Client: My target is the Caldicellulosiruptor RNA 2',3'-cyclic phosphodiesterase: MRTFIGIDFPKSLKEQIVEVQSFLKSISKKGRWKYIDNFHLTLKFLGEIEYEKVEKIRQALEKNLKDFSRFSLKISSCGYFKGHGNLRVVYLKPDGNLEKLNTLFSLVEDAMAEVGFEREKREYTPHITIAQDVVLNEPFENFQKFVESFSFDEIPIEKVILFLSEEIDRKRVYTPIFDIELV

My starting design is a 68-residue minibinder: MSVLEFLKKMSESEWFQEQSKEFREEFYDIKEALENAESEEERNELEDVAEAYLFENLPFEYWDEFNF

Predicted structure:
């Protein structure tokens, strides 16, 4: 089972992200546009796991997160990973209570270390992928200005989800296995 | 293992050299972009983005070859 731990978004926020993605599309010659259902924030990639490990993962997360309170983030900026003649990834950057997000990240790392997963040594940098392999007709600055002026709803951080990642009919599909509600 | 360490290990294998030119060029481009990051902060950001990209786009059979 290919899996990751992450945060999902309310439908209304996903619709706002689609609006921003549509602007990017309107200034692009081509790209691969992330499906609305797949907008998320990743905390940790677990990779391939055995089914028998799922309950151990759930128990470790539940224990380590049991008193962690809900919070919110905002979206205020964007970035890209440069490709060859294109933008390989275009993403939105969360902001706001990043200190609490980093604490949540650290608790997830602690929980997964108890189960036997290797700790991430790199500093956590949250992002929300919206498009891949984009060829722009206009400067990226035009997208950047649009994002900075857009009024996003807050990102509610209310639960932590273990996702199954599958390719079904050549589409990436993320299916929740379980969630842990924050307080 | 870091994404850069993974890409380096993969690019040096005989298995990788047997892949199509298009496949190999994609991984060289990602590897070069990570190597050319101007700061540790920029590299950390780009590593997270590259990891997500590879997790989503690299077929499972390629991923298993190198225990990423």
């Amino acid at each position: 089972m290919r899996t990751f731990i992450g945060i999902d978004f309310p439908k209304s926020l996903k619709e706002q992200i689609v609006e921003v993605q549509s602007f990017l599309k309107s200034i692009s010659k081509k790209g691969r546009w992330k499906y609305i259902d797949n907008f998320h924030l990743t905390l940790k990639f677990l990779g391939e796991i055995e089914y028998e490990k799922v309950e151990k993962i759930r128990q470790a997360l539940e224990k380590n997160l049991k008193d962690f309170s809900r919070f919110s983030l905002k979206i205020s900026s964007c970035g890209y990973f440069k490709g060859h003649g294109n933008l390989r990834v275009v993403y939105l950057k969360p902001d706001g209570n990043l200190e609490k997000l980093n604490t949540l990240f650290s608790l997830v790392e602690d929980a997964m270390a108890e189960v036997g997963f290797e700790r991430e040594k790199r500093e956590y940098t949250p992002h929300i992928t919206i498009a891949q392999d984009v060829v722009l007709n206009e400067p990226f600055e035009n997208f950047q200005k649009f994002v900075e002026s857009f009024s996003f709803d807050e990102i509610p951080i209310e639960k932590v989800i273990l996702f199954l990642s599958e390719e079904i009919d050549r589409k990436r599909v993320y299916t929740p296995i379980f969630d842990i509600e924050l307080v | 293992m870091s994404v850069l360490e993974f890409l380096k290990k993969m690019s040096e294998s005989e298995w990788f050299q047997e892949q199509s030119k298009e496949f190999r060029e994609e991984f060289y481009d990602i590897k070069e972009a990570l190597e050319n990051a101007e700061s540790e902060e920029e590299r950390n950001e780009l590593e997270d983005v590259a990891e997500a990209y590879l997790f989503e786009n690299l077929p499972f059979e390629y991923w298993d070859e190198f225990n990423f």

What does the site look like?

Consultant: The binder's fourth helix lies across target Phe45, Phe81, Val89 and Tyr91, with its third helix beside Phe81. Charged target residues, including Arg2, Arg88, Lys93 and Arg122, also line the site. All structures and binding changes here are computed, and none is confirmed by measurement. Each round is compared with the incumbent, the best design so far.

Client: Does p.Tyr53Gln/p.Asn57Asp weaken or strengthen binding?

Consultant: It weakens predicted binding greatly. On the fourth helix, Tyr53 rests against target Arg88, Val89 and Gln132, while Asn57 hydrogen-bonds to target Arg32 and Gln132. The variant cannot be placed reliably, so its contacts are unknown. The starting design stays.

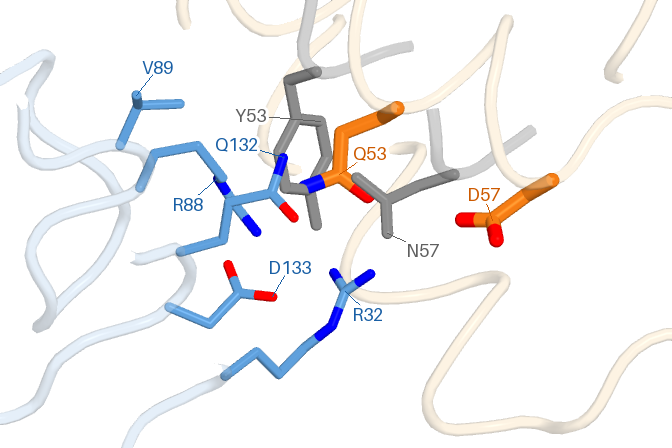
p.Tyr53Gln/p.Asn57Asp near target Arg32, Arg88 and Gln132, with old side chains gray, new ones orange and target residues blue. Throughout, dashed lines are the polar contacts of just the one model drawn; the text goes by what most predictions agree on, which may be fewer bonds.

Client: Weaker or stronger: the binder with p.Asp48Asn/p.Phe60Ser?

Consultant: Stronger, by prediction. Binder position 48 trades a salt bridge with target Arg122 and a hydrogen bond to the Thr125 backbone for one to the Glu123 backbone. On the fifth helix, Ser60 hydrogen-bonds to target Arg2 and Glu48, where phenylalanine only packed. Either replacement could be responsible, and both enter the incumbent.

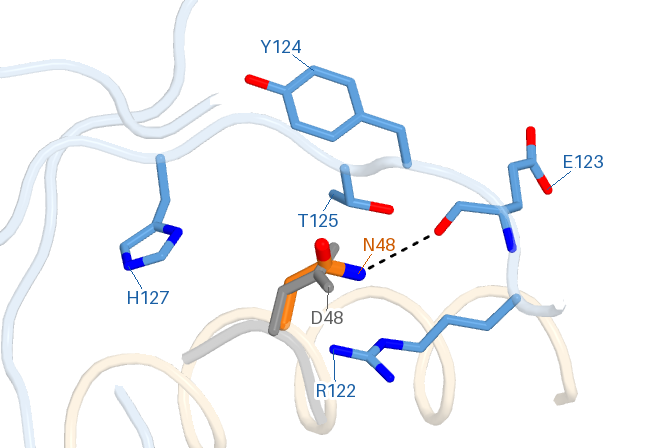
p.Asp48Asn beside target Arg122, Glu123 and Thr125.

Client: If I introduce p.Glu45Pro/p.Ala50Tyr, what happens?

Consultant: Predicted binding falls sharply. Pro45 gives up glutamate's hydrogen bond to target Tyr91 and salt bridge with Lys93, and may distort the fourth helix. Binder Tyr50 meets target Arg88 and Val89 instead of Phe81, which also loses binder Ala33 and Leu34.

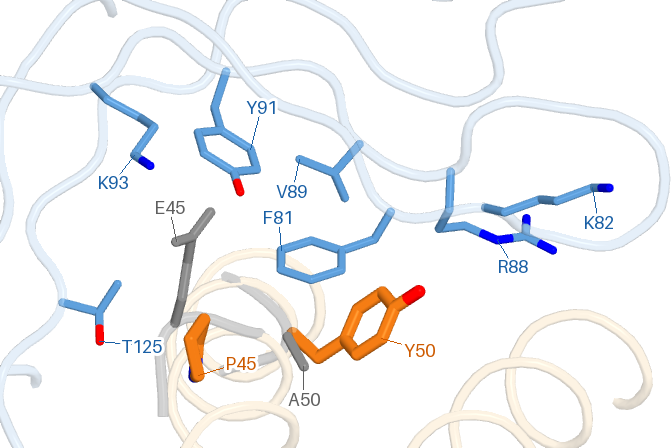
p.Glu45Pro/p.Ala50Tyr among target Phe81, Arg88, Tyr91 and Lys93.

Client: Pick the word for p.Asn48Ser/p.Glu51Gln: stronger or weaker?

Consultant: Neither; the predictions are about equal, so the incumbent stays. Binder Ser48 still hydrogen-bonds to target backbone, now at Thr125. Binder Gln51 keeps touching target Phe45 but loses the Arg122 salt bridge, suggesting that bridge is dispensable.

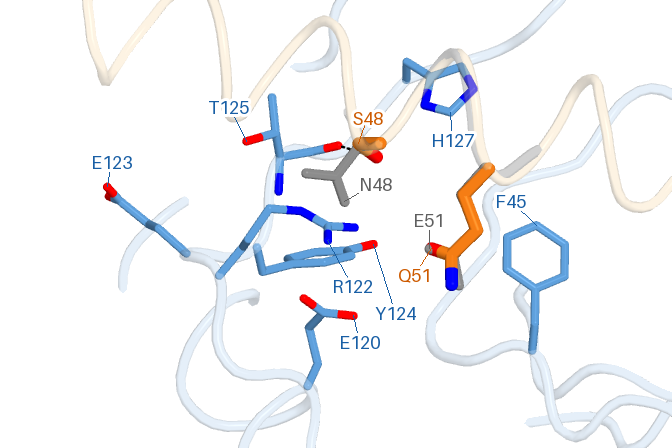
p.Asn48Ser/p.Glu51Gln near target Phe45, Arg122 and Thr125.

Client: Does p.Leu46Ile/p.Phe55Tyr weaken or strengthen binding?

Consultant: It weakens it in the model. Binder Ile46 still touches target Phe81, and binder Tyr55 adds hydrogen bonds to the backbone of target Thr3 and Gly47. However, binder Leu34 leaves Phe81 and binder Glu47 loses its salt bridge with target Arg122, perhaps outweighing the gains.

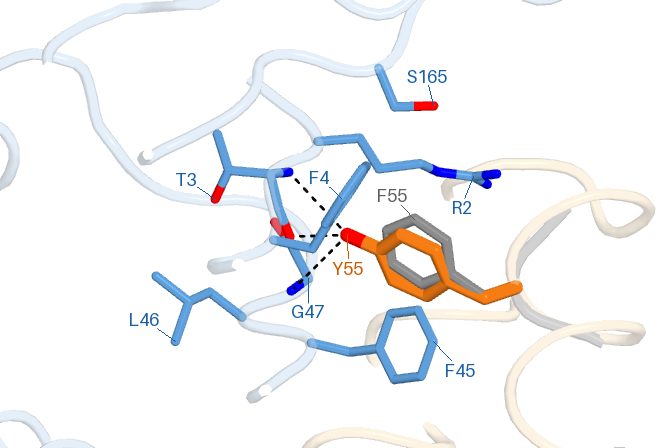
p.Phe55Tyr beside target Thr3, Phe45 and Gly47.

Client: Weaker or stronger with p.Asn48Ile/p.Glu51Arg?

Consultant: Neither, as computed, and the incumbent stands. Binder Ile48 lies against target Tyr124 and Thr125 without asparagine's hydrogen bond. Binder Arg51 stays on target Phe45 despite the like charge of nearby Arg122. Both positions seem tolerant.

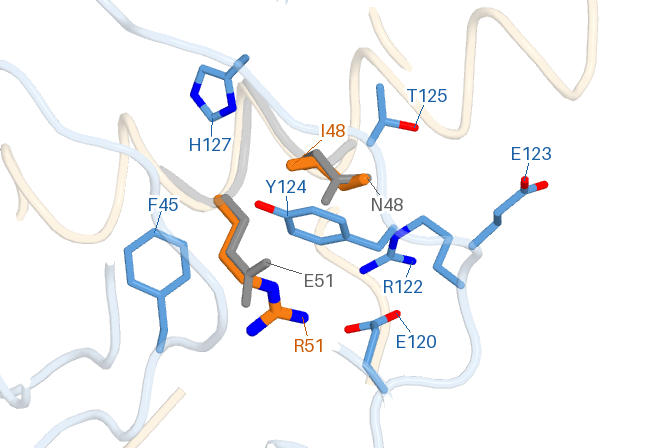
p.Asn48Ile/p.Glu51Arg near target Phe45, Arg122 and Tyr124.

Client: Suppose I introduce p.Glu45His/p.Trp63Glu. What happens?

Consultant: Binding is predicted to decrease. Binder His45 keeps the hydrogen bond to target Tyr91 but not the Lys93 salt bridge. On the fifth helix, Glu63 pairs with target Arg2 yet approaches the negative Glu48, and binder Ser60 loses its hydrogen bonds. Poorer charge matching at either site could contribute.

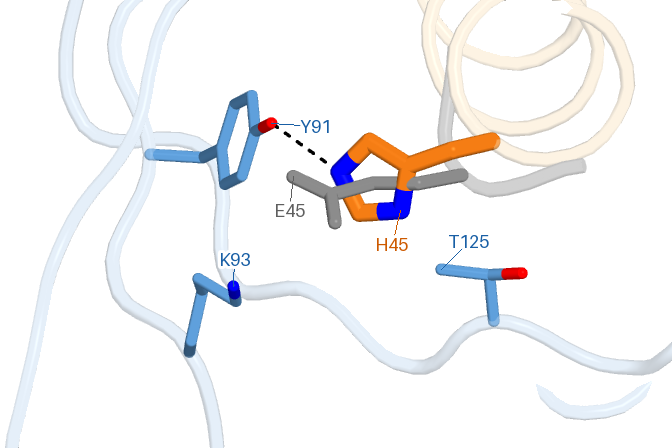
p.Glu45His beside target Tyr91, Lys93 and Thr125.

Client: Which word fits p.Ile30Glu/p.Glu45Gln, stronger or weaker?

Consultant: Weaker, by a large predicted margin. On the third helix, Glu30 keeps isoleucine's contact with target Phe81 and bridges to Arg88, but binder Asp29 loses its own bridge there. Binder Gln45 merely touches target Tyr91, with no hydrogen bond or Lys93 pairing. That again suggests a role for the acid at 45.

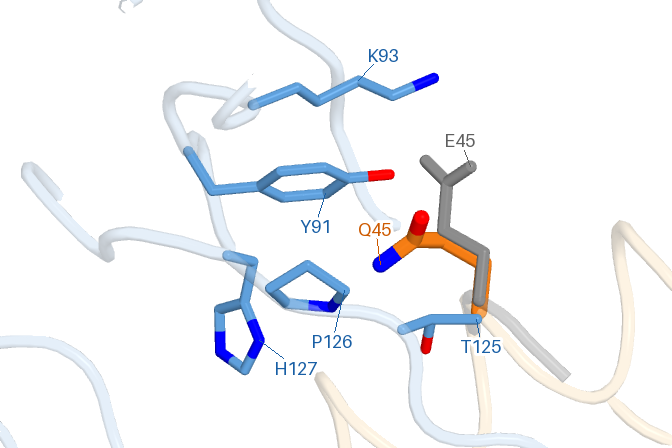
p.Glu45Gln near target Tyr91, Lys93 and Thr125.

Client: Does p.Asn57Asp/p.Ser60Phe weaken or strengthen binding?

Consultant: It is expected to weaken it. Binder Asp57 keeps the hydrogen bond to target Gln132 but loses Arg32, despite their opposite charges. The restored Phe60 swaps serine's hydrogen bonds for packing against target Arg2, Glu166 and Arg172. The two effects cannot be separated.

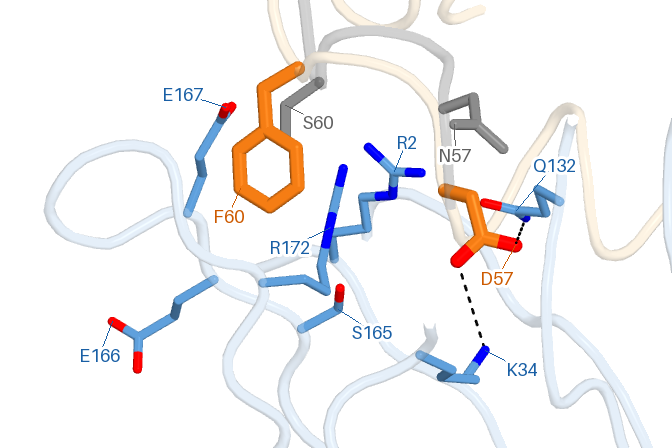
p.Asn57Asp/p.Ser60Phe near target Arg2, Gln132 and Arg172, with the old binder overlaid on the new pose.

Client: Weaker or stronger: the binder with p.Val49Tyr/p.Glu51Ile?

Consultant: Far weaker, by prediction. Binder Val49 nestles among target Phe81, Val89, Tyr91 and His127; tyrosine loses the latter two and reaches Arg88. Binder Ile51 touches target Phe45 and Arg122 without a salt bridge. The binder shifts and its Glu45 loses target Lys93, suggesting the ring is too large for valine's place.

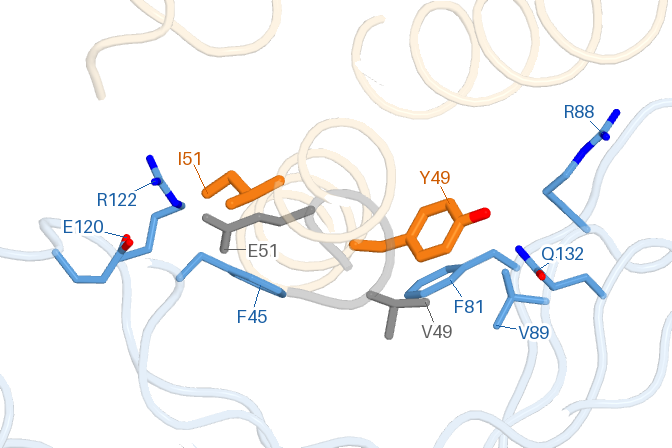
p.Val49Tyr/p.Glu51Ile among target Phe45, Phe81, Val89 and Arg122.

Client: What happens if I introduce p.Leu34Phe/p.Glu51Lys?

Consultant: Predicted binding stays put, as does the incumbent. Binder Phe34 loses leucine's contact with target Phe81. Binder Lys51 remains on target Phe45 and pairs with Glu120 rather than Arg122, so either charge can find a partner there.

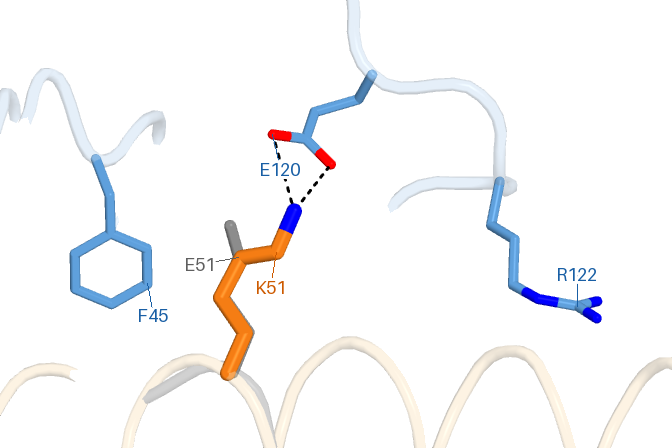
p.Glu51Lys beside target Phe45, Glu120 and Arg122.

Client: Pick the word for p.Phe55Asp/p.Ser60Tyr: stronger or weaker?

Consultant: Neither; it is modelled as about equal and is not carried forward. Binder Asp55 loses the ring's contact with target Phe4 but keeps Phe45 and forms a salt bridge with Arg2, which may compensate. Binder Tyr60 only grazes the target, so serine's hydrogen bonds look inessential.

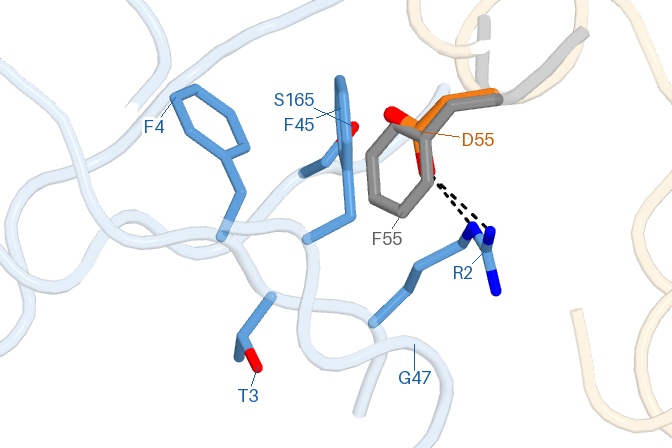
p.Phe55Asp near target Arg2, Phe4 and Phe45.

Client: Does p.Phe55Ile/p.Glu56Tyr weaken or strengthen binding?

Consultant: It weakens computed binding severely. Binder Ile55 stops packing against target Arg2 and Phe4, with no charge to compensate. Binder Tyr56 leans on target Arg172, giving up glutamate's salt bridge with Lys34 and hydrogen bond to Gln132. Both losses may matter.

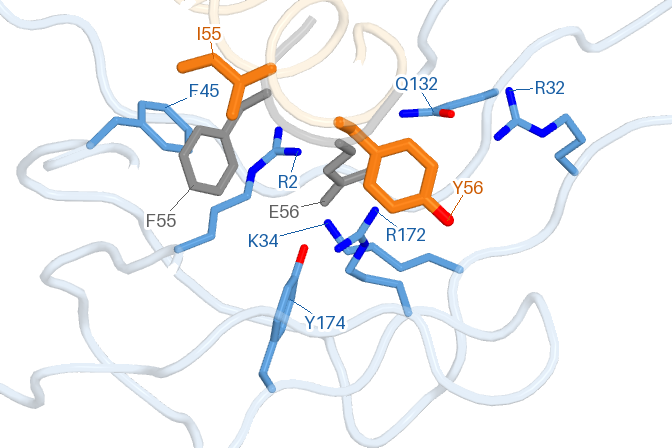
p.Phe55Ile/p.Glu56Tyr among target Lys34, Phe45, Gln132 and Arg172.

Client: Weaker or stronger with p.Leu46Arg/p.Tyr53Asn?

Consultant: Weaker, the prediction says. Binder Arg46 still meets target Phe81, but brings charge to a nonpolar contact. The smaller Asn53 keeps target Val89 and hydrogen-bonds to Gln132, yet loses Arg88, while binder Glu56 loses its Gln132 bond. Reduced nonpolar coverage is a plausible cause.

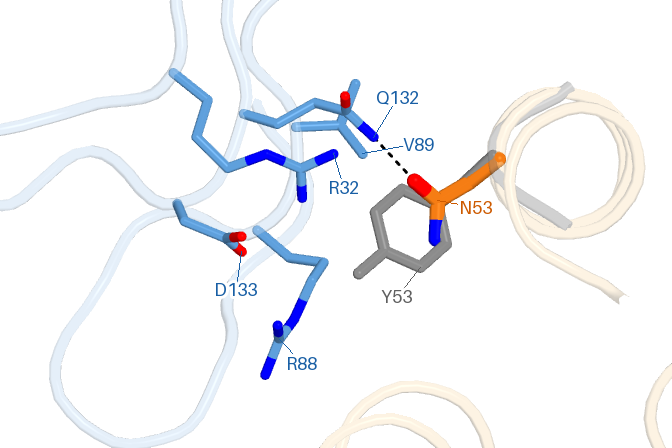
p.Tyr53Asn beside target Arg88, Val89 and Gln132.

Client: If I introduce p.Met1Gln/p.Leu46Val, what happens?

Consultant: Predicted binding drops steeply. The binder's terminal Met1 only brushes the target, and glutamine makes no lasting contact. Binder Val46 still touches target Phe81, but binder Leu34 and Ala50 no longer do. A shorter, beta-branched side chain may unsettle that cluster.

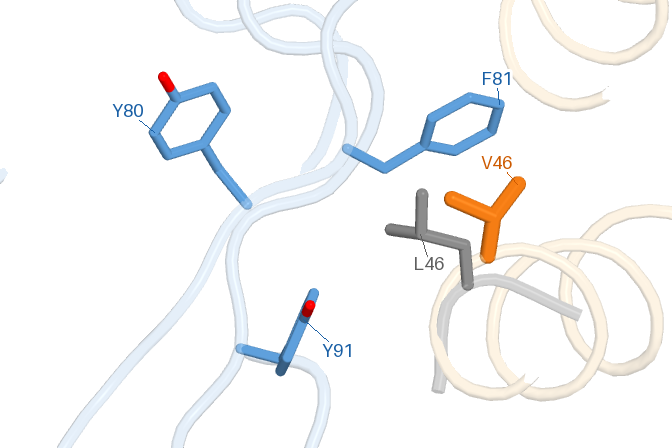
p.Leu46Val near target Tyr80, Phe81 and Tyr91.

Client: Which word fits p.Met1Tyr/p.Val3Trp, stronger or weaker?

Consultant: Weaker, as modelled. Binder Tyr1 stays marginal, while Trp3, on the first helix, presses against target Arg122, which valine hardly reached. Binder Glu47 loses its bridge to that arginine, and binder Asn57 its bond to target Gln132. The contacts offer no clear cause.

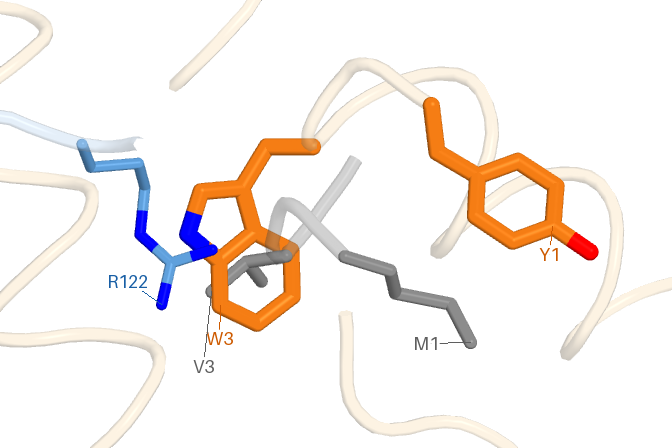
p.Met1Tyr/p.Val3Trp beside target Arg122.

Client: Does p.Leu46Phe/p.Val49Lys weaken or strengthen binding?

Consultant: It weakens predicted binding greatly, leaving no trustworthy bound arrangement. Both original residues touch target Phe81. Lysine would put a charge into valine's largely nonpolar surroundings, and phenylalanine might crowd them, but that is inference.

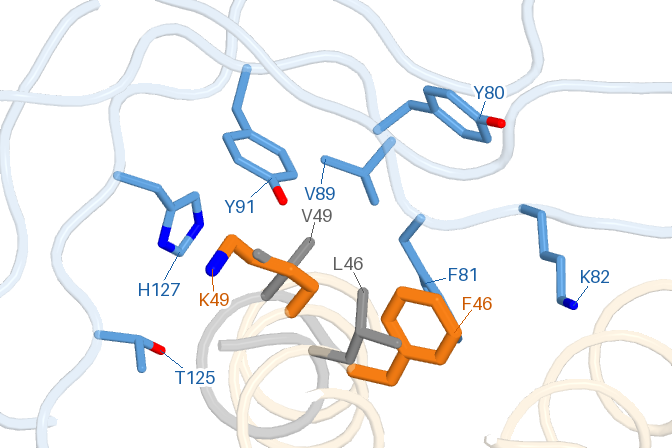
p.Leu46Phe/p.Val49Lys near target Phe81, Val89, Tyr91 and His127.

Client: Weaker or stronger: the binder with p.Lys31Leu/p.Ala33Glu?

Consultant: Stronger, by prediction, and both third-helix replacements join the incumbent. Glu33 keeps alanine's contact with target Phe81 and extends to Lys82, whose charge may suit it, though no salt bridge appears. Position 31 has no stable target contact before or after, so any contribution is probably indirect.

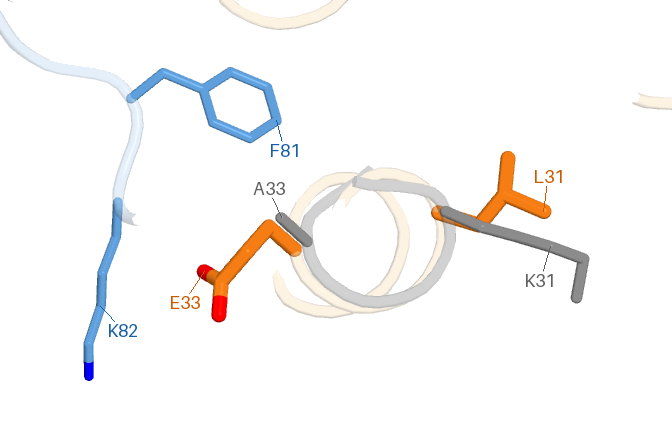
p.Lys31Leu/p.Ala33Glu beside target Phe81 and Lys82.

Client: Which design is best overall?

Consultant: The one carrying p.Lys31Leu/p.Ala33Glu/p.Asp48Asn/p.Phe60Ser, predicted to bind far better than the start, with a confidently modelled interface: MSVLEFLKKMSESEWFQEQSKEFREEFYDILEELENAESEEERNELENVAEAYLFENLPSEYWDEFNF

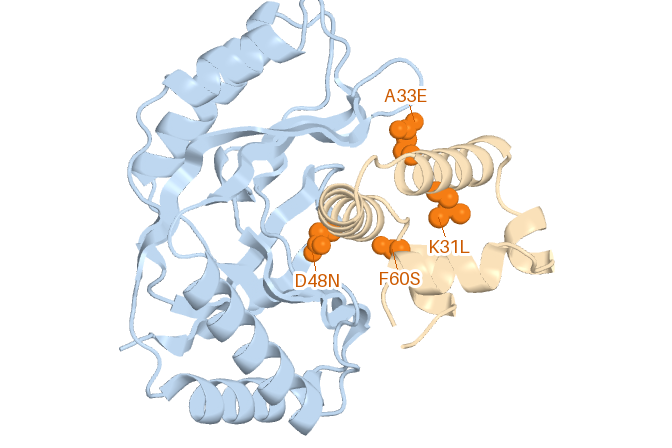
The final complex, with the target pale blue, the binder pale orange and side chains differing from the start as orange spheres.

Client: So what does this target want from a binder?

Consultant: Replacements come in pairs here, so individual roles are inferred. The predictions favor nonpolar packing around target Phe81 and Val89, with binder Leu46, a compact Val49, a small Ala50 and an aromatic Tyr53. They also favor binder Glu45 facing target Tyr91 and Lys93, binder Glu56 facing target Lys34, and binder Asn57 facing target Arg32 and Gln132.

The predicted gains come with binder Asn48 plus Ser60, and Leu31 plus Glu33. Binder position 48 accepts several neutral side chains, 51 accepts either charge, and 55 can be phenylalanine or, alongside Tyr60, aspartate. The predictions argue against removing the acids at 45 and 56, adding bulk or charge at 49, shrinking Tyr53, or exchanging Leu46 even for a close relative.